The target is a lipoyl-binding domain-containing protein from Betaproteobacteria.

Target sequence: MAHFVASPAAHAGEEESEGGKLTAAMPGKVNAVLAKAGETVSKDAPLMVMEAMKMKHAINAPGDGTSSEIFYGVGDQVQEGAPLLTFEAAAV

Starting minibinder sequence: MKLRFKKSDNDMSASVPYDGTYVNLYVNLDEGTVYLIYNGDVEEYDISELDDAIDKFREFIEDLSDEDREEVEEFLREIKEKVNR

Computed backbone of the complex, before any changes:
């Protein structure tokens, strides 16, 4: 069992996968959803608040782009690797 | 960086640029909770403490232009009115 420090920057609470999905980096619960499907956001905009190991942290946009689909809502439990939302980076 | 405001039936949020990132005030009307979100950290308040959370949030908006600060204050008034009914 690995022991993780539970308050790293937003990058630790999310991982980018092939196809533009943001995934949960650790098991947790969705406490708030700030993203809206189809919304264009700037880098670092908060998209969700998650709770893991008694700590709450925000999932931030990894860059400029659009949140196109959101897979979970407030109160949902997610596992490591769960797709949280689809994020499409801004086109050139 | 731009101001962002969101309203729904269940929650409301404001995102404001601060110190190269965002500070966010989030209110969940169903749960009766308020989150002040800064730099990945979340401070939690009960909805009965909304004024205290707003006062803290205002510390982050002091650097905004007068026009932007006025927009934020109008949104904060909408939050209070919705909570008060």
């Amino acid at each position: 069992m690995a022991h993780f420090v539970a308050s790293p920057a937003a990058h630790a609470g999310e991982e980018e996968s092939e196809g533009g999905k943001l995934t949960a980096a650790m098991p947790g619960k969705v406490n708030a959803v700030l993203a809206k499907a189809g919304e264009t956001v700037s880098k670092d905009a908060p998209l969700m608040v998650m709770e893991a190991m008694k700590m709450k942290h925000a999932i931030n946009a990894p860059g400029d782009g659009t949140s196109s689909e959101i897979f979970y809502g407030v109160g949902d439990q997610v596992q490591e690797g769960a797709p949280l939302l689809t994020f499409e980076a801004a086109a050139v | 960086m731009k101001l962002r405001f969101k309203k729904s039936d269940n929650d409301m949020s404001a995102s404001v640029p601060y110190d190269g990132t965002y500070v966010n005030l989030y209110v969940n009307l169903d749960e009766g909770t308020v989150y002040l979100i800064y730099n990945g950290d979340v401070e939690e308040y009960d909805i009965s403490e909304l004024d205290d959370a707003i006062d803290k949030f205002r510390e982050f908006i002091e650097d905004l232009s007068d026009e932007d600060r006025e927009e934020v204050e109008e949104f904060l008034r909408e939050i209070k009115e919705k909570v008060n009914r």

All structures and changes in binding described here are computational predictions, and none has been checked by experiment.

## Variant 1: positions 4, 11 and 35

The binder mutations R4->E, D11->E and Y35->D are together predicted to impair binding. In the parent, Y35 hydrogen-bonds to target N31 and rests against target A32 and K56, while R4 grazes target E39. The variant cannot be placed reliably on the target. Losing the ring and putting an acid near target E39 are both plausible causes. The starting design remains the parent.

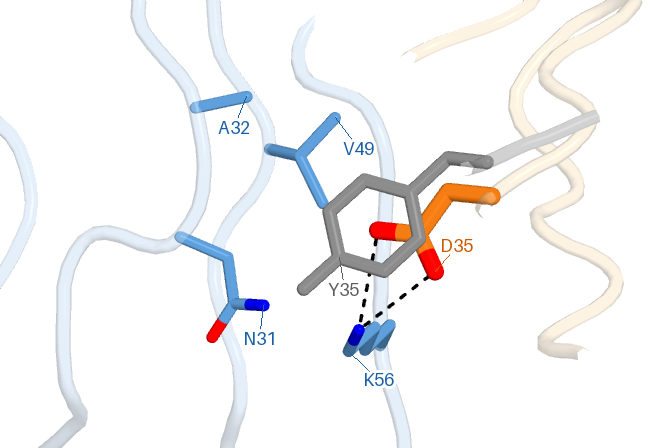
Y35->D beside target N31, A32, V49 and K56, with the old side chain in gray, the new one in orange and target residues in blue. The close-ups each come from a single predicted structure, whose polar contacts are dashed; the text goes by what most predictions agree on, which may be fewer bonds.

## Variant 2: positions 11 and 37

Pairing D11->M with I37->L is predicted to be severely damaging. The parent's I37 sits against target V49, whereas D11 has no lasting contact. No dependable complex emerges, so contacts cannot explain the size of the loss, and neither mutation is kept.

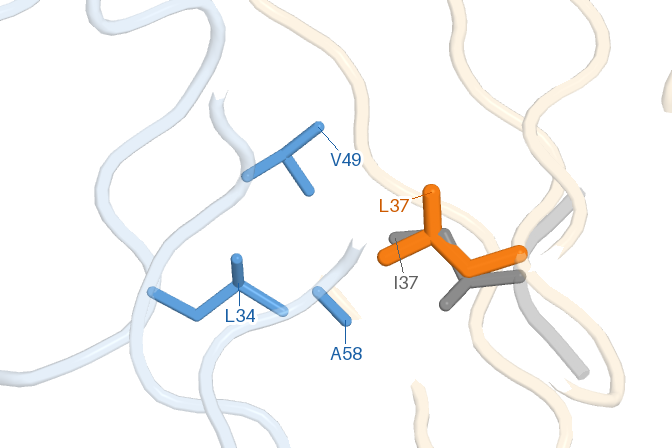
I37->L with target L34, V49 and A58.

## Variant 3: positions 28 and 35

N28->Y and Y35->K are predicted to impair binding greatly. N28 only brushes target V74 in the parent, and the variant's binding mode is uncertain. Position 35 is the likelier culprit, since lysine removes the ring and could bring a positive charge near target K56. The parent stays.

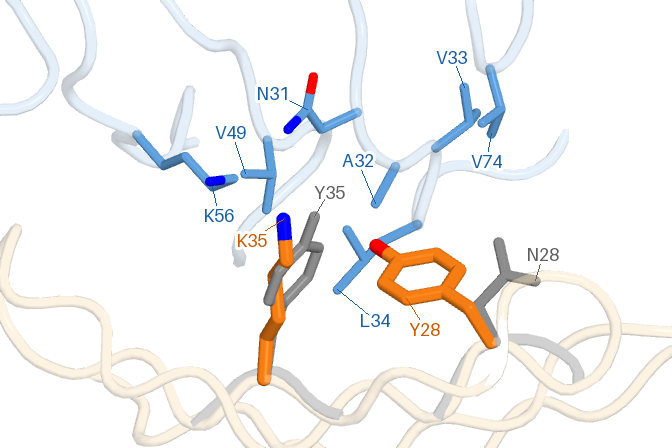
Y35->K and N28->Y overlaid on the parent's pose, near target N31, A32, K56 and V74.

## Variant 4: positions 13 and 40

Combining S13->L with G40->R is predicted to improve binding, and this variant becomes the parent. L13 gives target L34 a hydrophobic partner where serine hardly reached it. R40 keeps glycine's backbone-to-backbone hydrogen bond with target A58.

Nearby, binder N39 gains hydrogen bonds to target N60 and binder V42 meets target A58, although binder Y22, Y35 and I37 lose some packing. The benefit may come from the leucine, a better-seated loop or both.

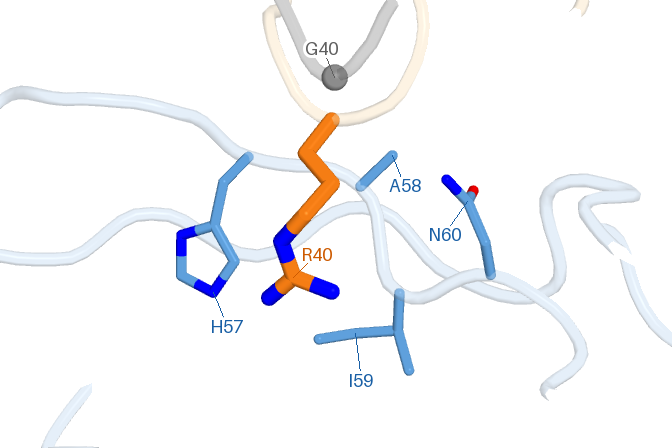
G40->R alongside target H57, A58, I59 and N60.

## Variant 5: positions 30 and 85

D30->N and R85->Q are predicted to be tolerated, with binding about unchanged. Both lie in binder loops with no stable target contact before or after, which probably explains why removing their charges matters little. The parent is retained.

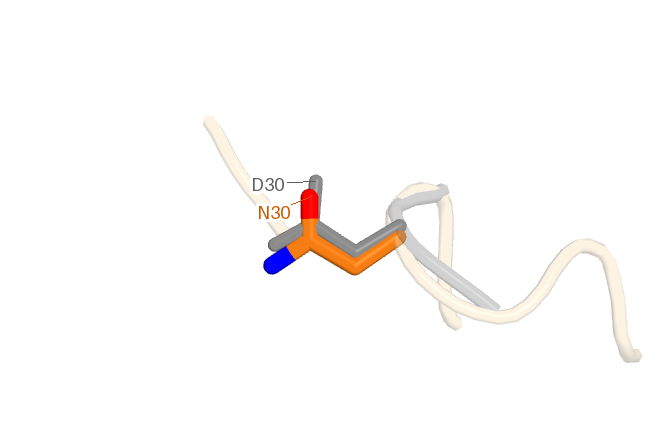
D30->N, with the parent overlaid on the variant's pose and no target residue close enough to draw.

## Variant 6: positions 11, 13 and 37

The triple mutation D11->I, L13->Y and I37->V is predicted to be highly damaging. The binder shifts on the target. Position 11 loses its light contact with target K36, and Y13 only skims target L34, suggesting that the larger ring fits less well than leucine. V37 leans on target P46, whereas isoleucine lightly touched target P46, V49 and A58. The three effects cannot be separated, and all three mutations are dropped.

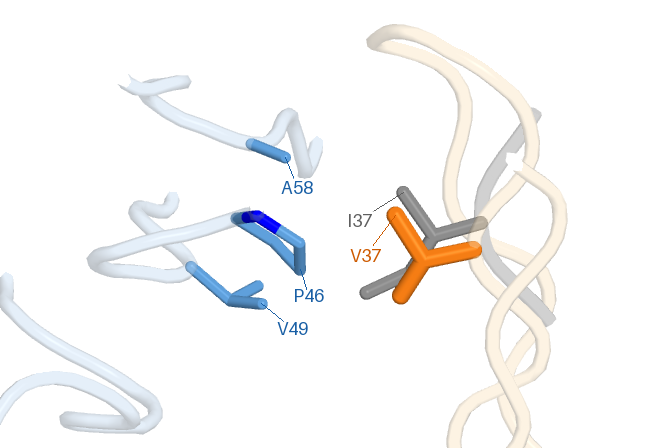
I37->V facing target P46, V49 and A58.

## Variant 7: positions 39 and 40

N39->R with R40->K is predicted to leave binding about the same. K40 adds a salt bridge to target E14 and preserves the backbone bond to target A58. R39 keeps the backbone hydrogen bond to target N60 but loses the one made by asparagine's side chain. Gains and losses may cancel, and the parent is unchanged.

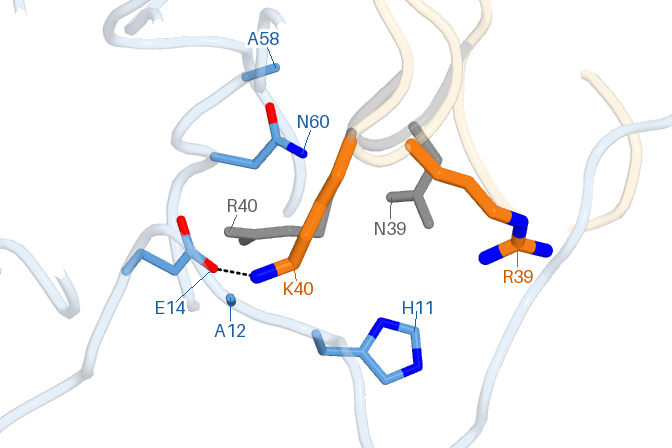
R40->K and N39->R near target E14, A58 and N60, with the parent overlaid on the variant's pose.

## Variant 8: positions 37 and 42

Introducing I37->T and V42->D is predicted to impair binding severely. In the parent, V42 nestles among target V49, K56, H57 and A58, with I37 at the edge of that patch. The variant has no trustworthy placement and is discarded. A likely reason is that polar groups, especially a carboxylate, are costly to remove from water and press against a largely nonpolar surface.

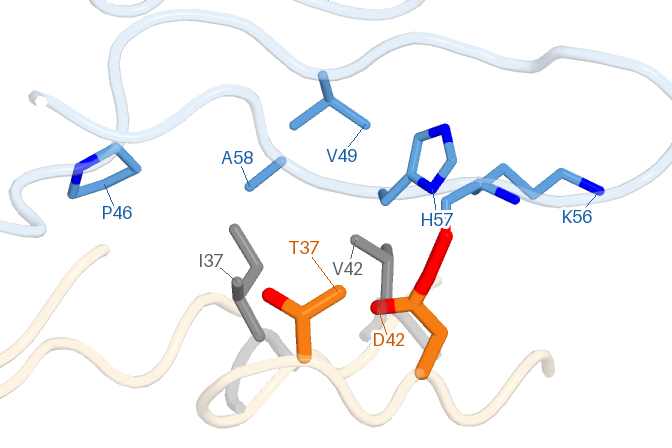
V42->D and I37->T with target P46, V49, K56, H57 and A58.

## Variant 9: positions 11 and 37

D11->G plus I37->L is predicted to be damaging, so the parent stays. L37 actually lies more firmly against target P46 and V49, showing that closer packing at one site need not improve the whole. G11 gives up the slight contact with target K36, and binder N39 loses a hydrogen bond to target N60. Glycine may also loosen its strand, but neither mutation can be blamed alone.

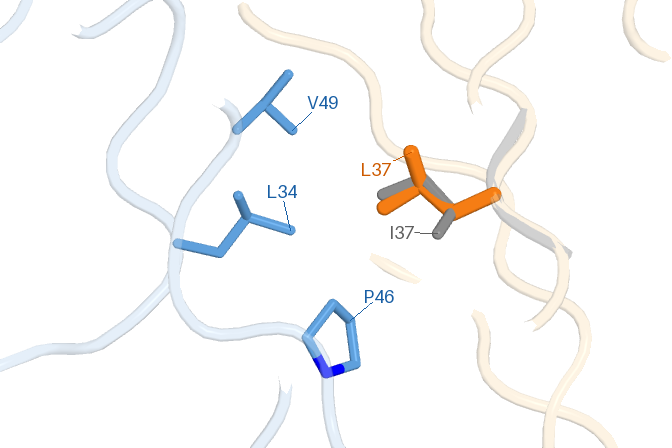
I37->L near target L34, P46 and V49, with the parent overlaid on the variant's pose.

## Variant 10: positions 6, 35 and 39

Together, K6->R, Y35->F and N39->G are predicted to be advantageous, and all are carried forward. R6 preserves the salt bridge to target E39, hydrogen-bonds to the backbone of target L34 and lies along target K36 despite their like charges. Y35 contacted target V49 and K56, while F35 covers target N31, A32 and V49. G39 retains the backbone hydrogen bond to target N60.

The tyrosine hydroxyl and asparagine side chain thus appear dispensable here, though the source of the gain is not isolated.

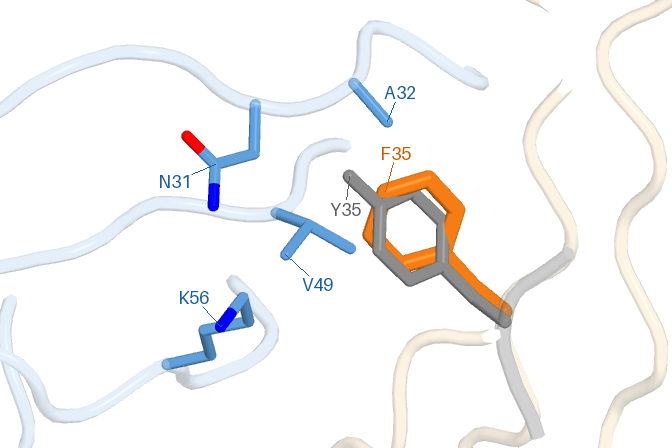
Y35->F among target N31, A32, V49 and K56.

## Variant 11: positions 1 and 15

M1->S and S15->E are predicted to improve binding, giving a new parent. Their own contacts explain little: position 1 never engages the target steadily, and E15 just reaches target A45 and P46. The gain may be indirect. Binder R4 forms a salt bridge with target E39, binder Y26 hydrogen-bonds to the backbone of target V33, and binder I37 takes over from L13 against target L34.

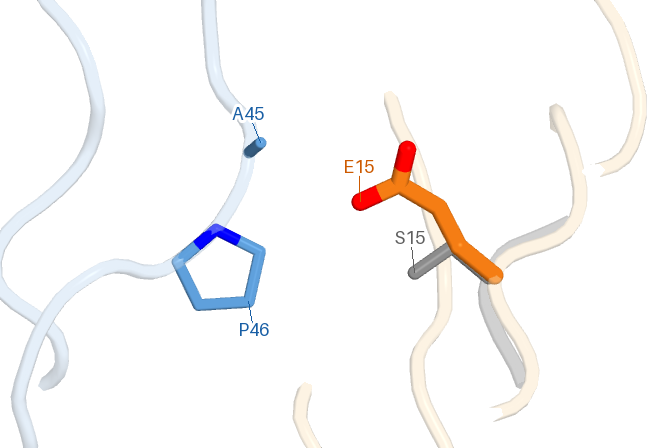
S15->E next to target A45 and P46.

## Variant 12: positions 22, 31 and 40

The combination of Y22->F, E31->K and R40->K is predicted to be advantageous and becomes the parent. Like the residues they replace, F22 rests on target S42 and D44, and K31 on target V74. K40 keeps its backbone pairing and adds a salt bridge to target E14, plus hydrogen bonds to target N60 and the backbone of target A58.

Lysine is a tempting explanation, but it brought no net gain alongside N39->R in variant 7. Its value may depend on the neighboring glycine, or the other mutations may contribute.

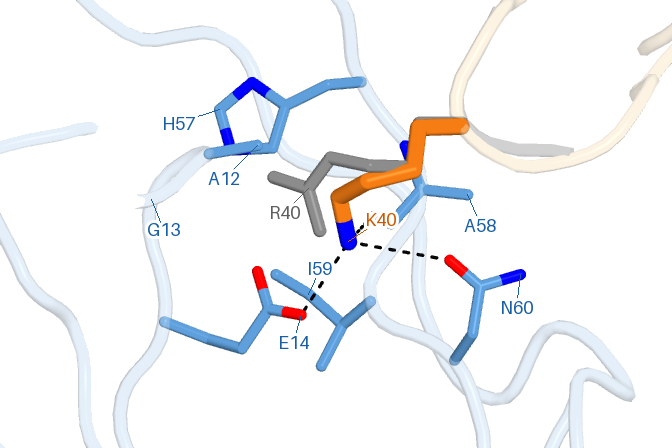
R40->K with target E14, H57, A58, I59 and N60.

## Variant 13: positions 22 and 44

F22->N and E44->D are predicted to impair binding and are not adopted. N22 trades the ring's packing against target S42 and D44 for a hydrogen bond to the backbone of target K43. Binder D44 still forms the salt bridge with target K56. Elsewhere, binder Y26 loses its bond to target V33 and binder I37 loosens from target L34 and V49, suggesting that the shorter side chains alter how the sheet sits.

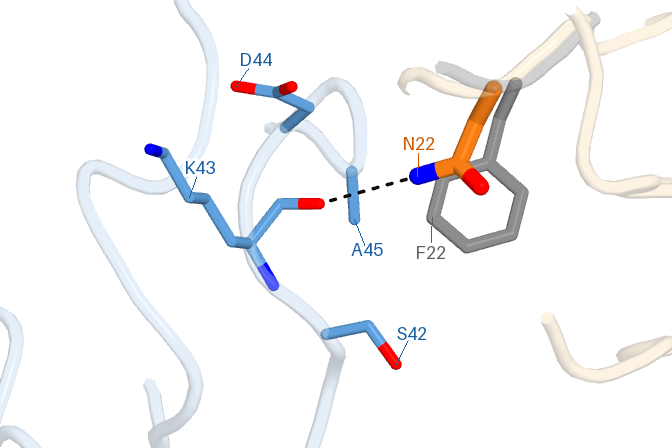
F22->N beside target S42, K43, D44 and A45.

## Variant 14: positions 21, 24 and 35

A variant carrying T21->V, N24->Q and F35->M is predicted to be strongly damaging. Q24 adds a hydrogen bond to the backbone of target P46, but V21 loses a faint contact with target D44. M35 reaches only target A32, where the ring also covered target N31 and V49, and binder Y26 and K40 each lose a hydrogen bond. Flexible methionine may be a poor substitute for a flat ring. The parent is kept.

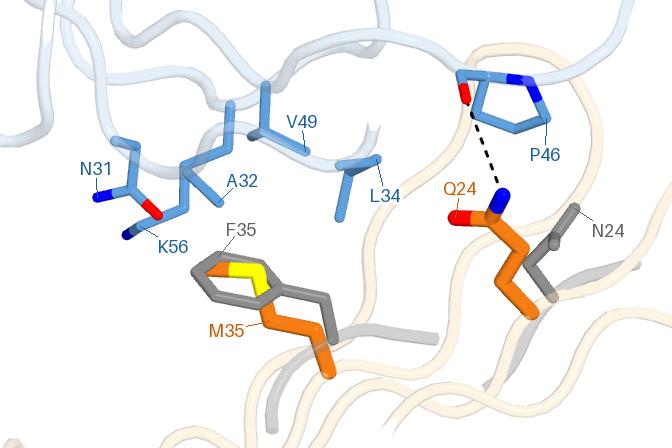
F35->M and N24->Q with target N31, A32, P46 and V49.

## Variant 15: positions 15 and 44

E15->L with E44->S is predicted to impair binding sharply, and the parent stands. L15 gains packing against target A45. S44 still touches target K56 but cannot form a salt bridge, and the bridge from binder R4 to target E39 also disappears. The added hydrophobic contact apparently does not make up for the lost charge pairs.

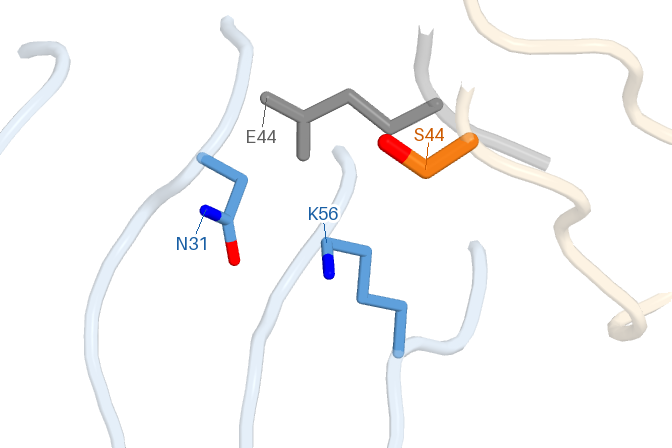
E44->S near target N31 and K56.

## Variant 16: positions 15 and 44 again

E15->D and E44->R are predicted to be severely damaging and are not retained. The variant's placement is too uncertain to assign contacts. Since the parent's E44 pairs with target K56, arginine probably turns attraction into repulsion, although E15->D may contribute.

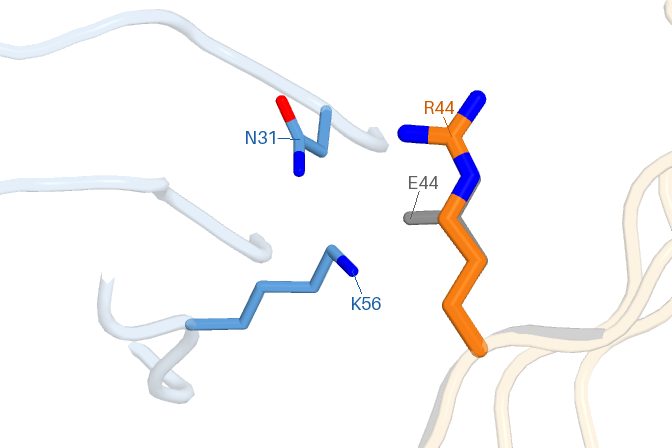
E44->R overlaid on the parent's pose, with target N31 and K56.

## The resulting design

Variant 12 is the best overall, and is predicted to bind far better than the starting design. It carries M1->S, K6->R, S13->L, S15->E, Y22->F, E31->K, Y35->F, N39->G and G40->K, and its interface is modelled with confidence.

Final sequence: SKLRFRKSDNDMLAEVPYDGTFVNLYVNLDKGTVFLIYGKDVEEYDISELDDAIDKFREFIEDLSDEDREEVEEFLREIKEKVNR

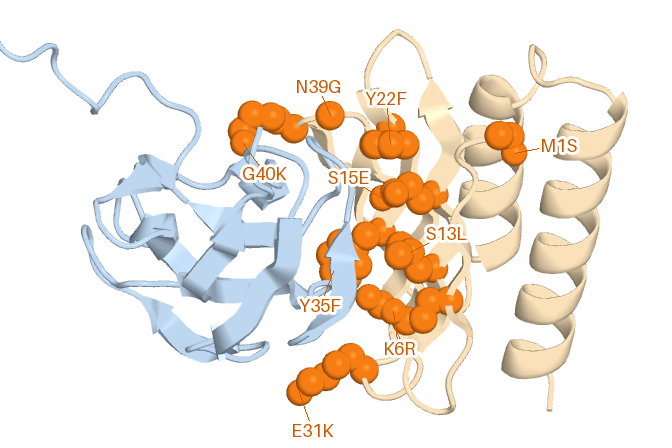
The final complex, with the target in pale blue, the binder in pale orange and side chains that differ from the start as orange spheres.

## What this target wants

The predictions favor a hydrophobic center on the binder's sheet: an aromatic ring at 35, isoleucine at 37 and valine at 42, all meeting target V49. Around it, binder F22 covers target S42 and D44, binder N24 meets target P46, and binder Y26 hydrogen-bonds to the backbone of target V33.

At the rim they favor complementary charges: binder R4 and R6 for target E39, binder D11 for target K36, binder K40 for target E14, and binder E44 for target K56. The binder's loop at 39 and 40 should preserve its backbone hydrogen bonds to target N60 and A58.

Because the mutations came in groups, rules for single positions remain inferences. The predictions disfavor variants with a charge or methionine at 35, polar residues at 37 and 42, no ring at 22, or no acid at 44, and even conservative replacements of I37 appear only in variants predicted to bind less well.